# Designing an antibody Fv against ferredoxin Fdx8

The target is ferredoxin Fdx8 from Sorangium cellulosum: MAYVIAEPCVATCDTACVPVCPVDCIHGPLAADEISRIPEGERKTRLAGLQLYIDPESCICCGACENECPVGAIFDEDELPAEWQRYREINARFFDDRAKERAPEET

The starting Fv, numbered sequentially along each chain: VH: QVQLVQSGAEVKKPGASVKVSCKASGYTSTTYIMNWVRQATGQGLEWMGWINPKKGKTGYAQKFQGRVTMTRNTSISTAYMELSSLRSEDTAVYYCARFQLHGSILYMAYWGQGTTVTVSS VL: QSVLTQPPSVSAAPGQKVTISCSGSSSNIGVNGVSWYQQLPGTAPKLLIYDNKRPSSGIPDRFSGSKSGTSATLGITGLQTGDEADYYCGTLMKSPGLTGVFGGGTKLTVL

Predicted complex (target, then binder):
Amino acid sequence: MAYVIAEPCVATCDTACVPVCPVDCIHGPLAADEISRIPEGERKTRLAGLQLYIDPESCICCGACENECPVGAIFDEDELPAEWQRYREINARFFDDRAKERAPEET
Amino acid sequence: QVQLVQSGAEVKKPGASVKVSCKASGYTSTTYIMNWVRQATGQGLEWMGWINPKKGKTGYAQKFQGRVTMTRNTSISTAYMELSSLRSEDTAVYYCARFQLHGSILYMAYWGQGTTVTVSS
Amino acid sequence: QSVLTQPPSVSAAPGQKVTISCSGSSSNIGVNGVSWYQQLPGTAPKLLIYDNKRPSSGIPDRFSGSKSGTSATLGITGLQTGDEADYYCGTLMKSPGLTGVFGGGTKLTVL
Repeated sequence: MAYVIAEPCVATCDTACVPVCPVDCIHGPLAADEISRIPEGERKTRLAGLQLYIDPESCICCGACENECPVGAIFDEDELPAEWQRYREINARFFDDRAKERAPEET
Repeated sequence: QVQLVQSGAEVKKPGASVKVSCKASGYTSTTYIMNWVRQATGQGLEWMGWINPKKGKTGYAQKFQGRVTMTRNTSISTAYMELSSLRSEDTAVYYCARFQLHGSILYMAYWGQGTTVTVSS
Repeated sequence: QSVLTQPPSVSAAPGQKVTISCSGSSSNIGVNGVSWYQQLPGTAPKLLIYDNKRPSSGIPDRFSGSKSGTSATLGITGLQTGDEADYYCGTLMKSPGLTGVFGGGTKLTVL
């Protein structure tokens, strides 16, 4: 059970949701301060295909992030629109991929 | 304004389970996360875990994983902590403590009166 | 098994000032806010300070908090005999998931 960041975040990455998370469970492929410094004219190109993600294992379901998103990209998992159900796995897999980055190499 | 009232003292034998309740009143629109914290006689505070009473999601301290279950009944604004396979070292006062949120900061602003659980043969 | 280290006891006379330290690490106090709790004999803990220095509702100005690096301090001025209690620091670790952490506690004696 968690909140989920869905399609309106793709190529937008506003980052207003990040500082309000009381458990710091919202991350992206770039640091939030790095994303916020991207010049307006470069954002569409540099953020193409990118979004922010909520870690479903850390999320406490407080809902603070939903209120801060200016494009309405964040949903309670139970209220996620049918066309965006795939974003549950998209958010979760981002953190699985980060964990694999640090896994020991097999011998 | 916010009050947390816990169930009464319990005496249990080793191997039994205990279920402590914590009823909230004076509700506000802040986050509902309830923590459970215990304190053995003459010892410090030990955090056990949390429950989101609205969603039922929980997180447990690793020490208690497999022995603790936190639940709730939203219709009566009550959270529960159940500890199984009791041992003498589980003798303690058990507190519920509710988070308050200010900005992005969580802190345990409200505490129940405590429930004494004694485990003896 | 306290990851936050406090002195076991401190003492001072009525009207004096005392400080209580809480030492942690870069993974707890270094990146997370510190709370302070007062526990009077036979009672539940009561929140005094949160987010290093913010007073809880109704807490008098003579209670103050601060943090520098991995160390936090509770300050109490104008000591009263009613301040005789146990004092705990605490913090919340957020990774890999929400975890509460308390110091071992400090007994304040007012002589």

All structures and binding outcomes here are computed predictions, not experimental measurements.

## CDR-H1 and CDR-L3

Problem 1. VH Y32 has no stable contact with the target. What does the swap VH Y32L do?

Solution. The calculation disfavors it, so the starting Fv remains the parent sequence, on which the next round builds. The pose shifts, gaining contacts with target C62 and D76 but losing some with M1, P19 and P22. The tyrosine may support the loop's shape.

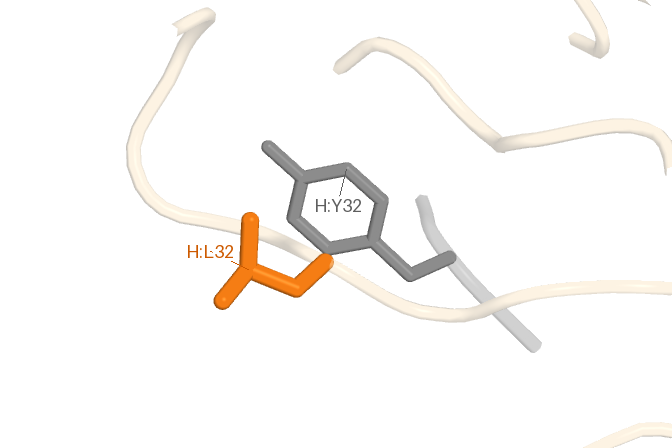
VH Y32L, with the old side chain gray and the new orange; target residues, blue in other close-ups, are too distant to appear. These views use one predicted model apiece and draw its polar contacts as dashes; some don't hold up in repeat predictions, and the text doesn't count them.

Problem 2. VL S95 also lacks a lasting contact. How does VL S95Y fare?

Solution. It is favored and enters the parent sequence. The tyrosine lies against target D24, C25, H27, D55 and S58 and hydrogen-bonds to D55, while VL K94 loses its salt bridge to target D24. A side chain larger than serine may suit this spot.

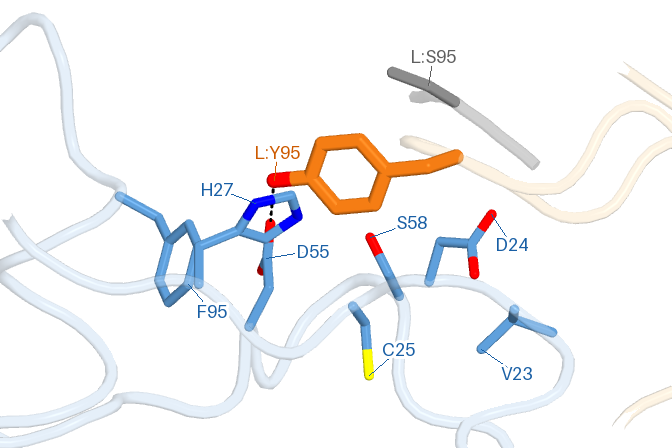
VL S95Y with target D24, C25, H27, D55 and S58.

## CDR-H2 and CDR-H3

Problem 3. VH W50 rests on target I60, and VH N52 hydrogen-bonds to the backbone of target I60 and C61. VH K55 touches target M1 and C61 and forms salt bridges with D76 and D78. What follows from VH W50Y, N52M and K55Y together?

Solution. The trio is strongly disfavored and dropped. VH Y50 loses target I60, while VH M52 and Y55 touch the target without the former hydrogen bonds or salt bridges. Packing probably cannot replace those polar links, though no single swap can be blamed.

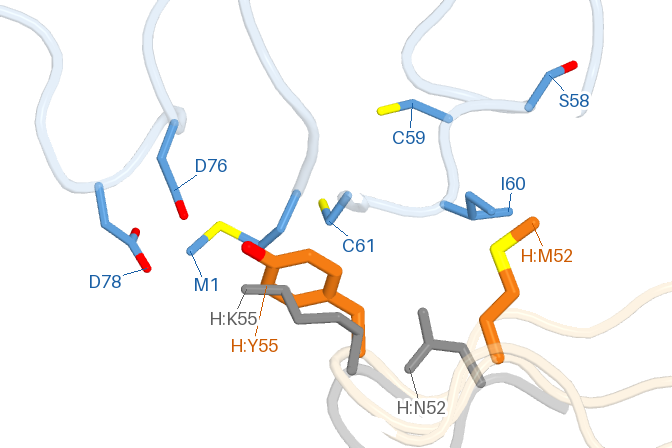
VH K55Y and N52M, the old binder overlaid on the new pose, with target M1, I60, C61, D76 and D78.

Problem 4. VH S104 hydrogen-bonds to the target's P19 backbone and touches V20; VH P53 and A109 have no regular partners. What about VH P53V, S104G and A109D?

Solution. The calculation slightly favors the set, and all three are kept. VH G104 only grazes target P19 through P22, and the other two still make no stable contact. The contacts do not explain the gain.

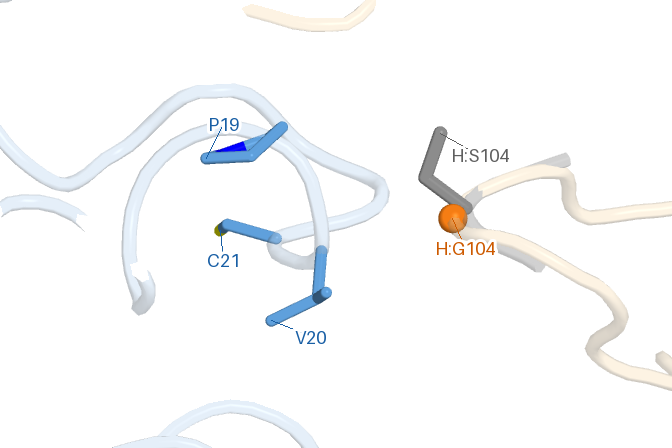
VH S104G beside target P19, V20 and C21.

Problem 5. VH L106 sits against target P22. Does VH L106I matter?

Solution. The calculation is indifferent, and leucine stays. Isoleucine also meets target P22, suggesting that either branched hydrocarbon can cover the proline ring.

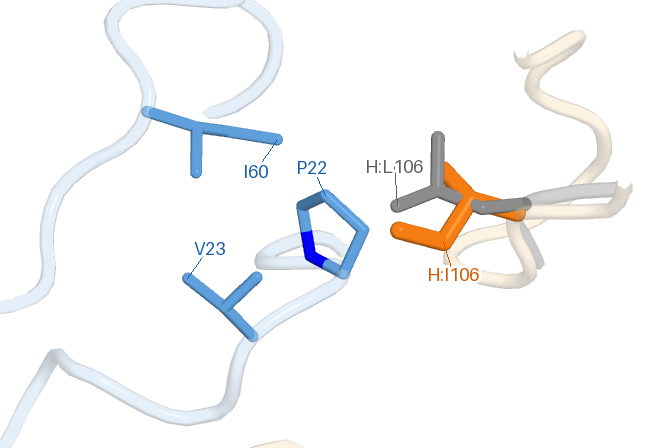
VH L106I with target P22, V23 and I60.

## CDR-H1, CDR-L3 and neighboring loops

Problem 6. VH T30 just brushes target C62. What happens with VH T30L?

Solution. Little changes, and the parent sequence stands. Leucine likewise only skims target C62, so its extra hydrophobic surface probably goes unused.

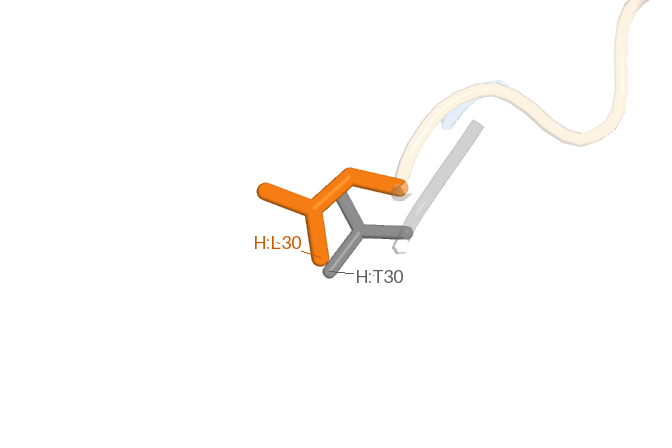
VH T30L, with no target residue near enough to draw.

Problem 7. VL Y95 covers the patch around target D55, VH T30 grazes target C62, and VH M34 and VL K53 lack stable contacts. How do VH T30S and M34I fare with VL K53N and Y95L?

Solution. The set comes out about even and is not kept. VL L95 leaves the patch, and the backbone hydrogen bond to target S58 passes from VL P96 to G97. New VH contacts with target C61 and C62 may compensate.

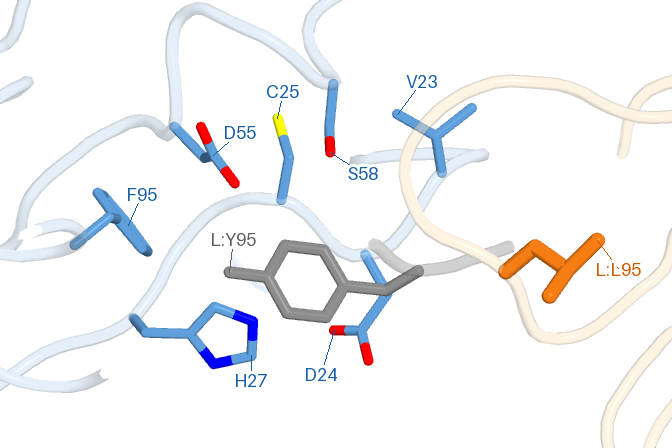
VL Y95L with target D24, C25, H27, D55 and S58.

Problem 8. VH K55 pairs with target D76 and D78, VL Y95 holds its patch, and VH Q100 and VL G33 have no lasting partners. What about VH K55H and Q100G with VL G33A and Y95L?

Solution. The calculation disfavors this set, which is discarded. VH H55 touches target M1, C61 and D76 and hydrogen-bonds to D76, but both of that position's salt bridges vanish. VL L95 makes no stable contact. Mostly neutral histidine may suit the acidic pair less well, although this round cannot isolate that.

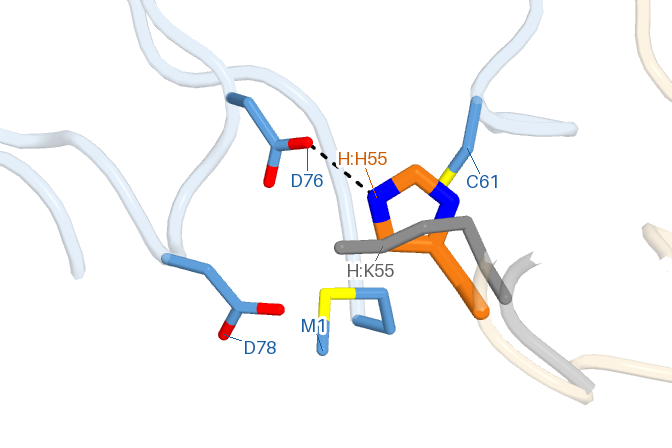
VH K55H with target M1, C61, D76 and D78.

Problem 9. VL Y95 contacts target D24, C25, H27, D55 and S58. What does VL Y95L do alone?

Solution. It is neither favored nor disfavored, so tyrosine remains. Leucine trades the patch for target T107, and VL K94 regains its salt bridge to target D24, possibly offsetting the loss. The tyrosine's particular contacts therefore seem dispensable.

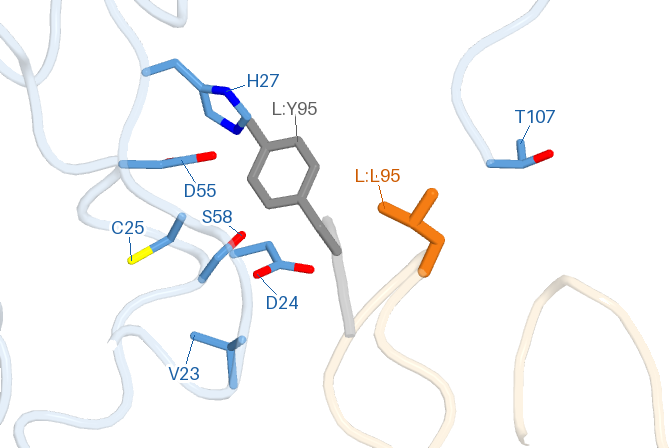
VL Y95L with target D24, H27, D55 and T107.

Problem 10. VH T30 skims target C62, while VH T31, VL R54 and VL M93 have no consistent contacts. What comes of VH T30S and T31M with VL R54K and M93I?

Solution. Slightly favored, all four join the parent sequence. VH M31 and L101 now lie against target C62, while the other swapped residues lack stable contacts. Nonpolar cover for the cysteine may help, but the credit belongs to the group.

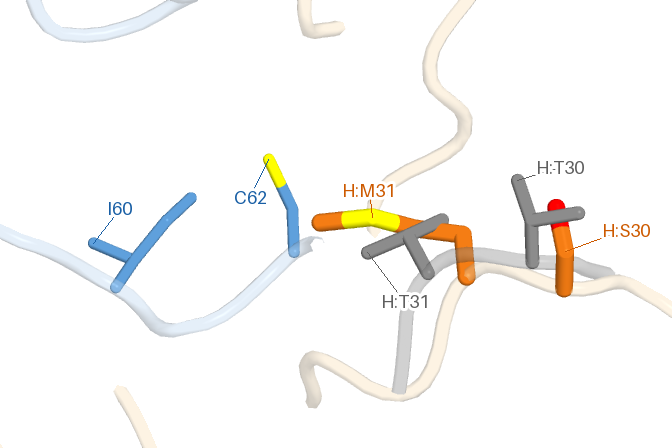
VH T31M and T30S near target I60 and C62.

Problem 11. VH I33 leans on target I60. How does VH I33F compare?

Solution. The two are roughly level, and isoleucine is retained. Phenylalanine reaches both target I60 and C62, perhaps adding little because the cysteine is already covered.

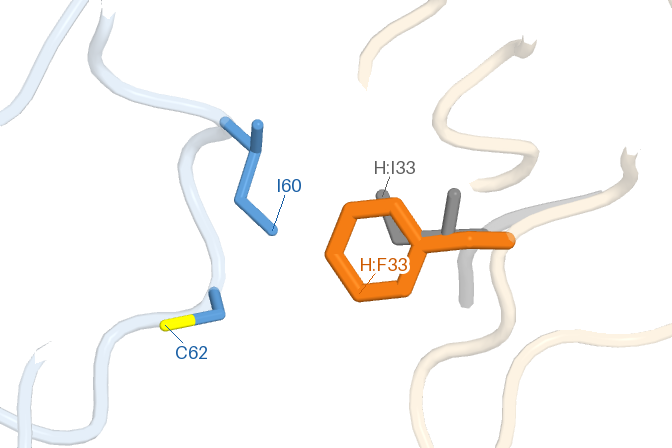
VH I33F with target I60 and C62.

Problem 12. VL Y95 occupies the patch around target D55; VH M34, VL I93 and VL G100 hold no steady contacts. What if VH M34I accompanies VL I93V, Y95L and G100V?

Solution. The combination is disfavored and set aside. VL L95 loses the patch, VL K94 leaves target V23, and VH K57 no longer packs against target M1. Since VL Y95L alone is neutral, the other swaps or their combination probably disturb the loops.

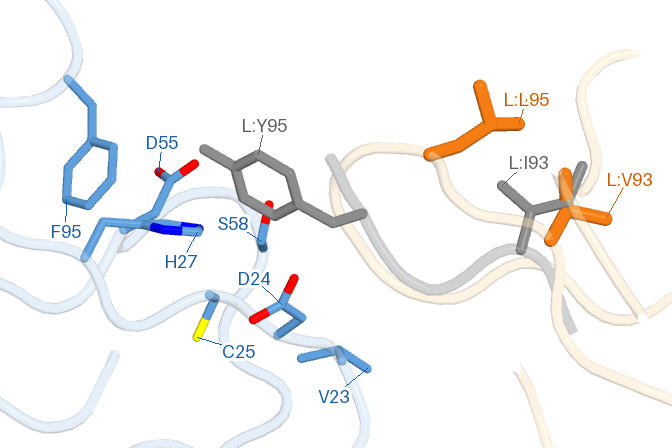
VL Y95L and I93V with target V23, D24, H27, D55 and S58.

Problem 13. VH M31 covers target C62. What is the effect of VH M31L?

Solution. The calculation has no clear preference, so methionine stays. Leucine makes the same contact, suggesting that nonpolar bulk serves here with or without sulfur.

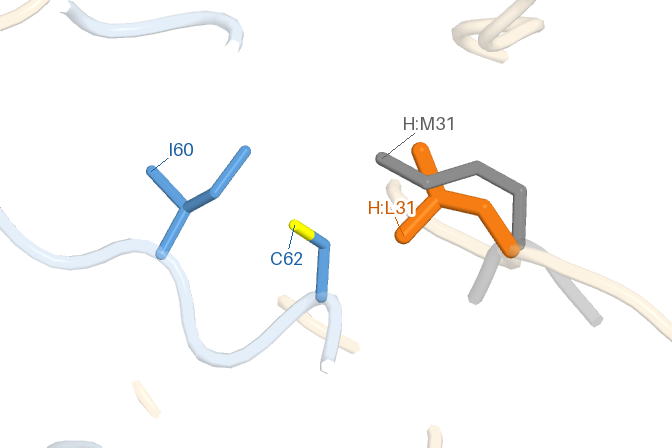
VH M31L beside target I60 and C62.

## Around the target's M1, C59 and P19 to D24

Problem 14. VH K57 touches target M1 and hydrogen-bonds to the backbone of M1, P56 and C59. How does VH K57N fare?

Solution. It is strongly disfavored and rejected. Asparagine only brushes target M1 and C59 through C61, forming none of those bonds. It is probably too short to reach the carbonyls that lysine's amine gathers.

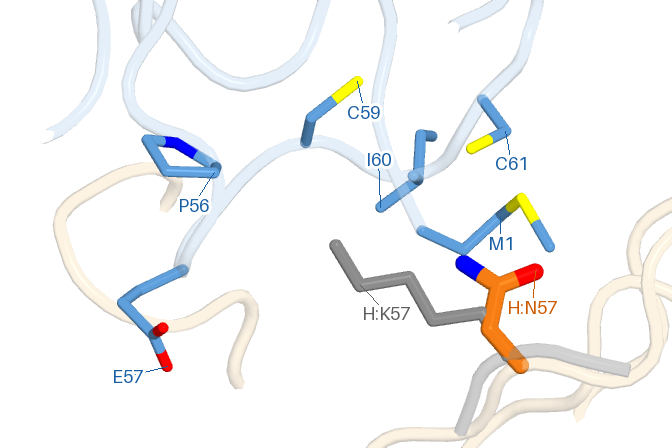
VH K57N with target M1, P56, C59, I60 and C61.

Problem 15. VH G104 lightly contacts target P19, V20 and P22. What does VH G104M bring?

Solution. The calculation disfavors it, leaving glycine in place. Methionine settles on target P19 and V20, but VH L101 loses target P22 and C62, and VH N52 loses its bond to target C61. Bulk here seems to displace other contacts.

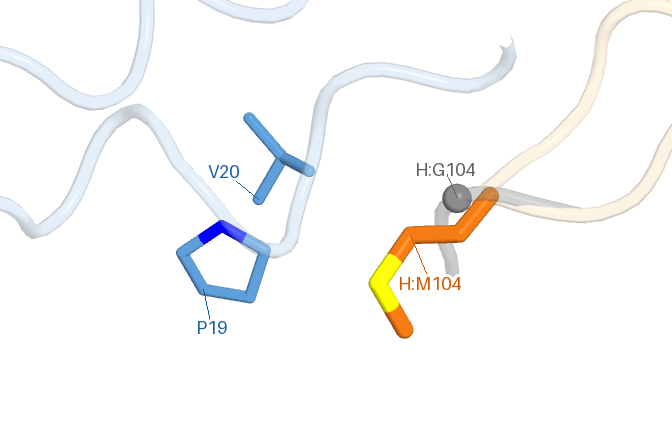
VH G104M with target P19 and V20.

Problem 16. VL K94 lies against target V23. What about VL K94W?

Solution. This swap is strongly disfavored, so lysine stays. Tryptophan meets target V23 and D24, while VL Y95 loses target D24, C25 and H27. The large ring may crowd the loop; given round 9, the lost tyrosine contacts alone hardly explain the result.

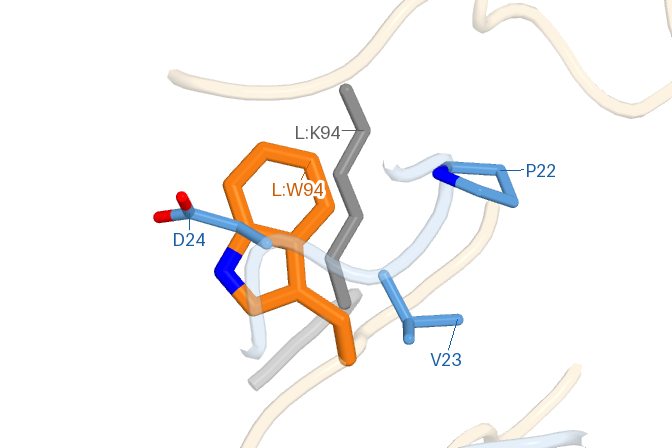
VL K94W with target P22, V23 and D24.

Problem 17. VH K55 pairs with target D76 and D78, VH K57 bonds to the backbone of target M1, P56 and C59, and VL L98 touches target V23. What follows from VH K55H and K57R with VL L98W?

Solution. The calculation strongly disfavors the set, and it is not adopted. No reliable binding pose emerges, so neither new contacts nor a culprit can be named.

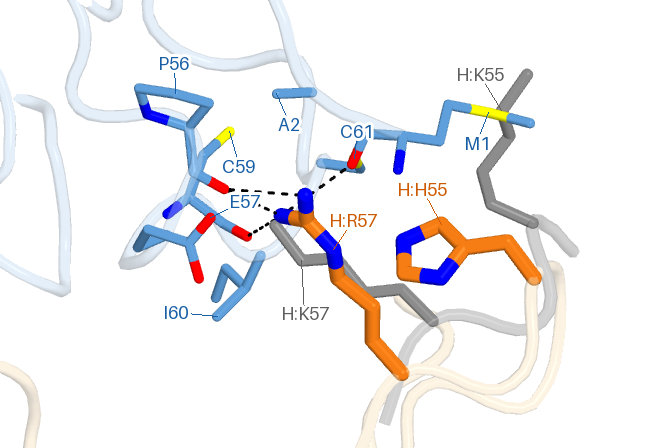
VH K57R and K55H with target M1, P56, C59 and C61.

## The whole interface

The best design, from round 10, is strongly favored over the start and has a confidently predicted interface. It carries VH T30S, T31M, P53V, S104G and A109D, with VL R54K, M93I and S95Y.

Its sequence: VH: QVQLVQSGAEVKKPGASVKVSCKASGYTSSMYIMNWVRQATGQGLEWMGWINVKKGKTGYAQKFQGRVTMTRNTSISTAYMELSSLRSEDTAVYYCARFQLHGGILYMDYWGQGTTVTVSS VL: QSVLTQPPSVSAAPGQKVTISCSGSSSNIGVNGVSWYQQLPGTAPKLLIYDNKKPSSGIPDRFSGSKSGTSATLGITGLQTGDEADYYCGTLIKYPGLTGVFGGGTKLTVL

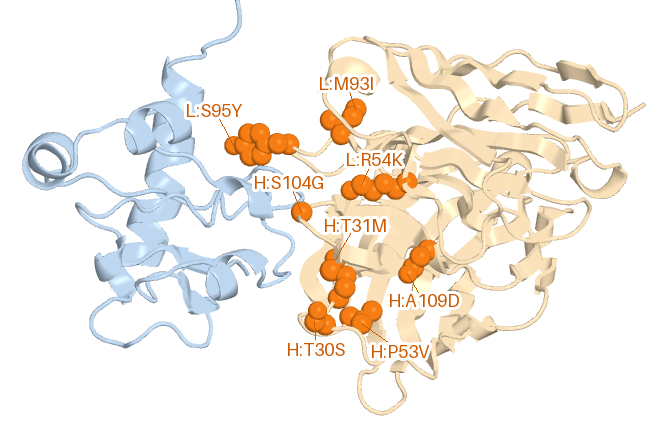
The final complex, target pale blue and binder pale orange, with side chains changed from the start as orange spheres.

The predictions favor polar anchors in CDR-H2. The clearest is VH K57, whose long side chain reaches the target backbone. VH N52, bonding to backbone, and VH K55, pairing with target D76 and D78, also appear valuable, though they are changed only in groups.

Around these, the favored design places nonpolar side chains: VH I33 and W50 on target I60, methionine or leucine at VH 31 on target C62, VH L101 and L106 on target P22, and VL L98 on target V23. At VL 95, tyrosine is preferred to serine, with leucine about as good as tyrosine.

The predictions argue against shortening VH K57, adding bulk at VH 104 or VL 94, and trading VH Y32 for leucine. A new contact on this target should be weighed against those it displaces.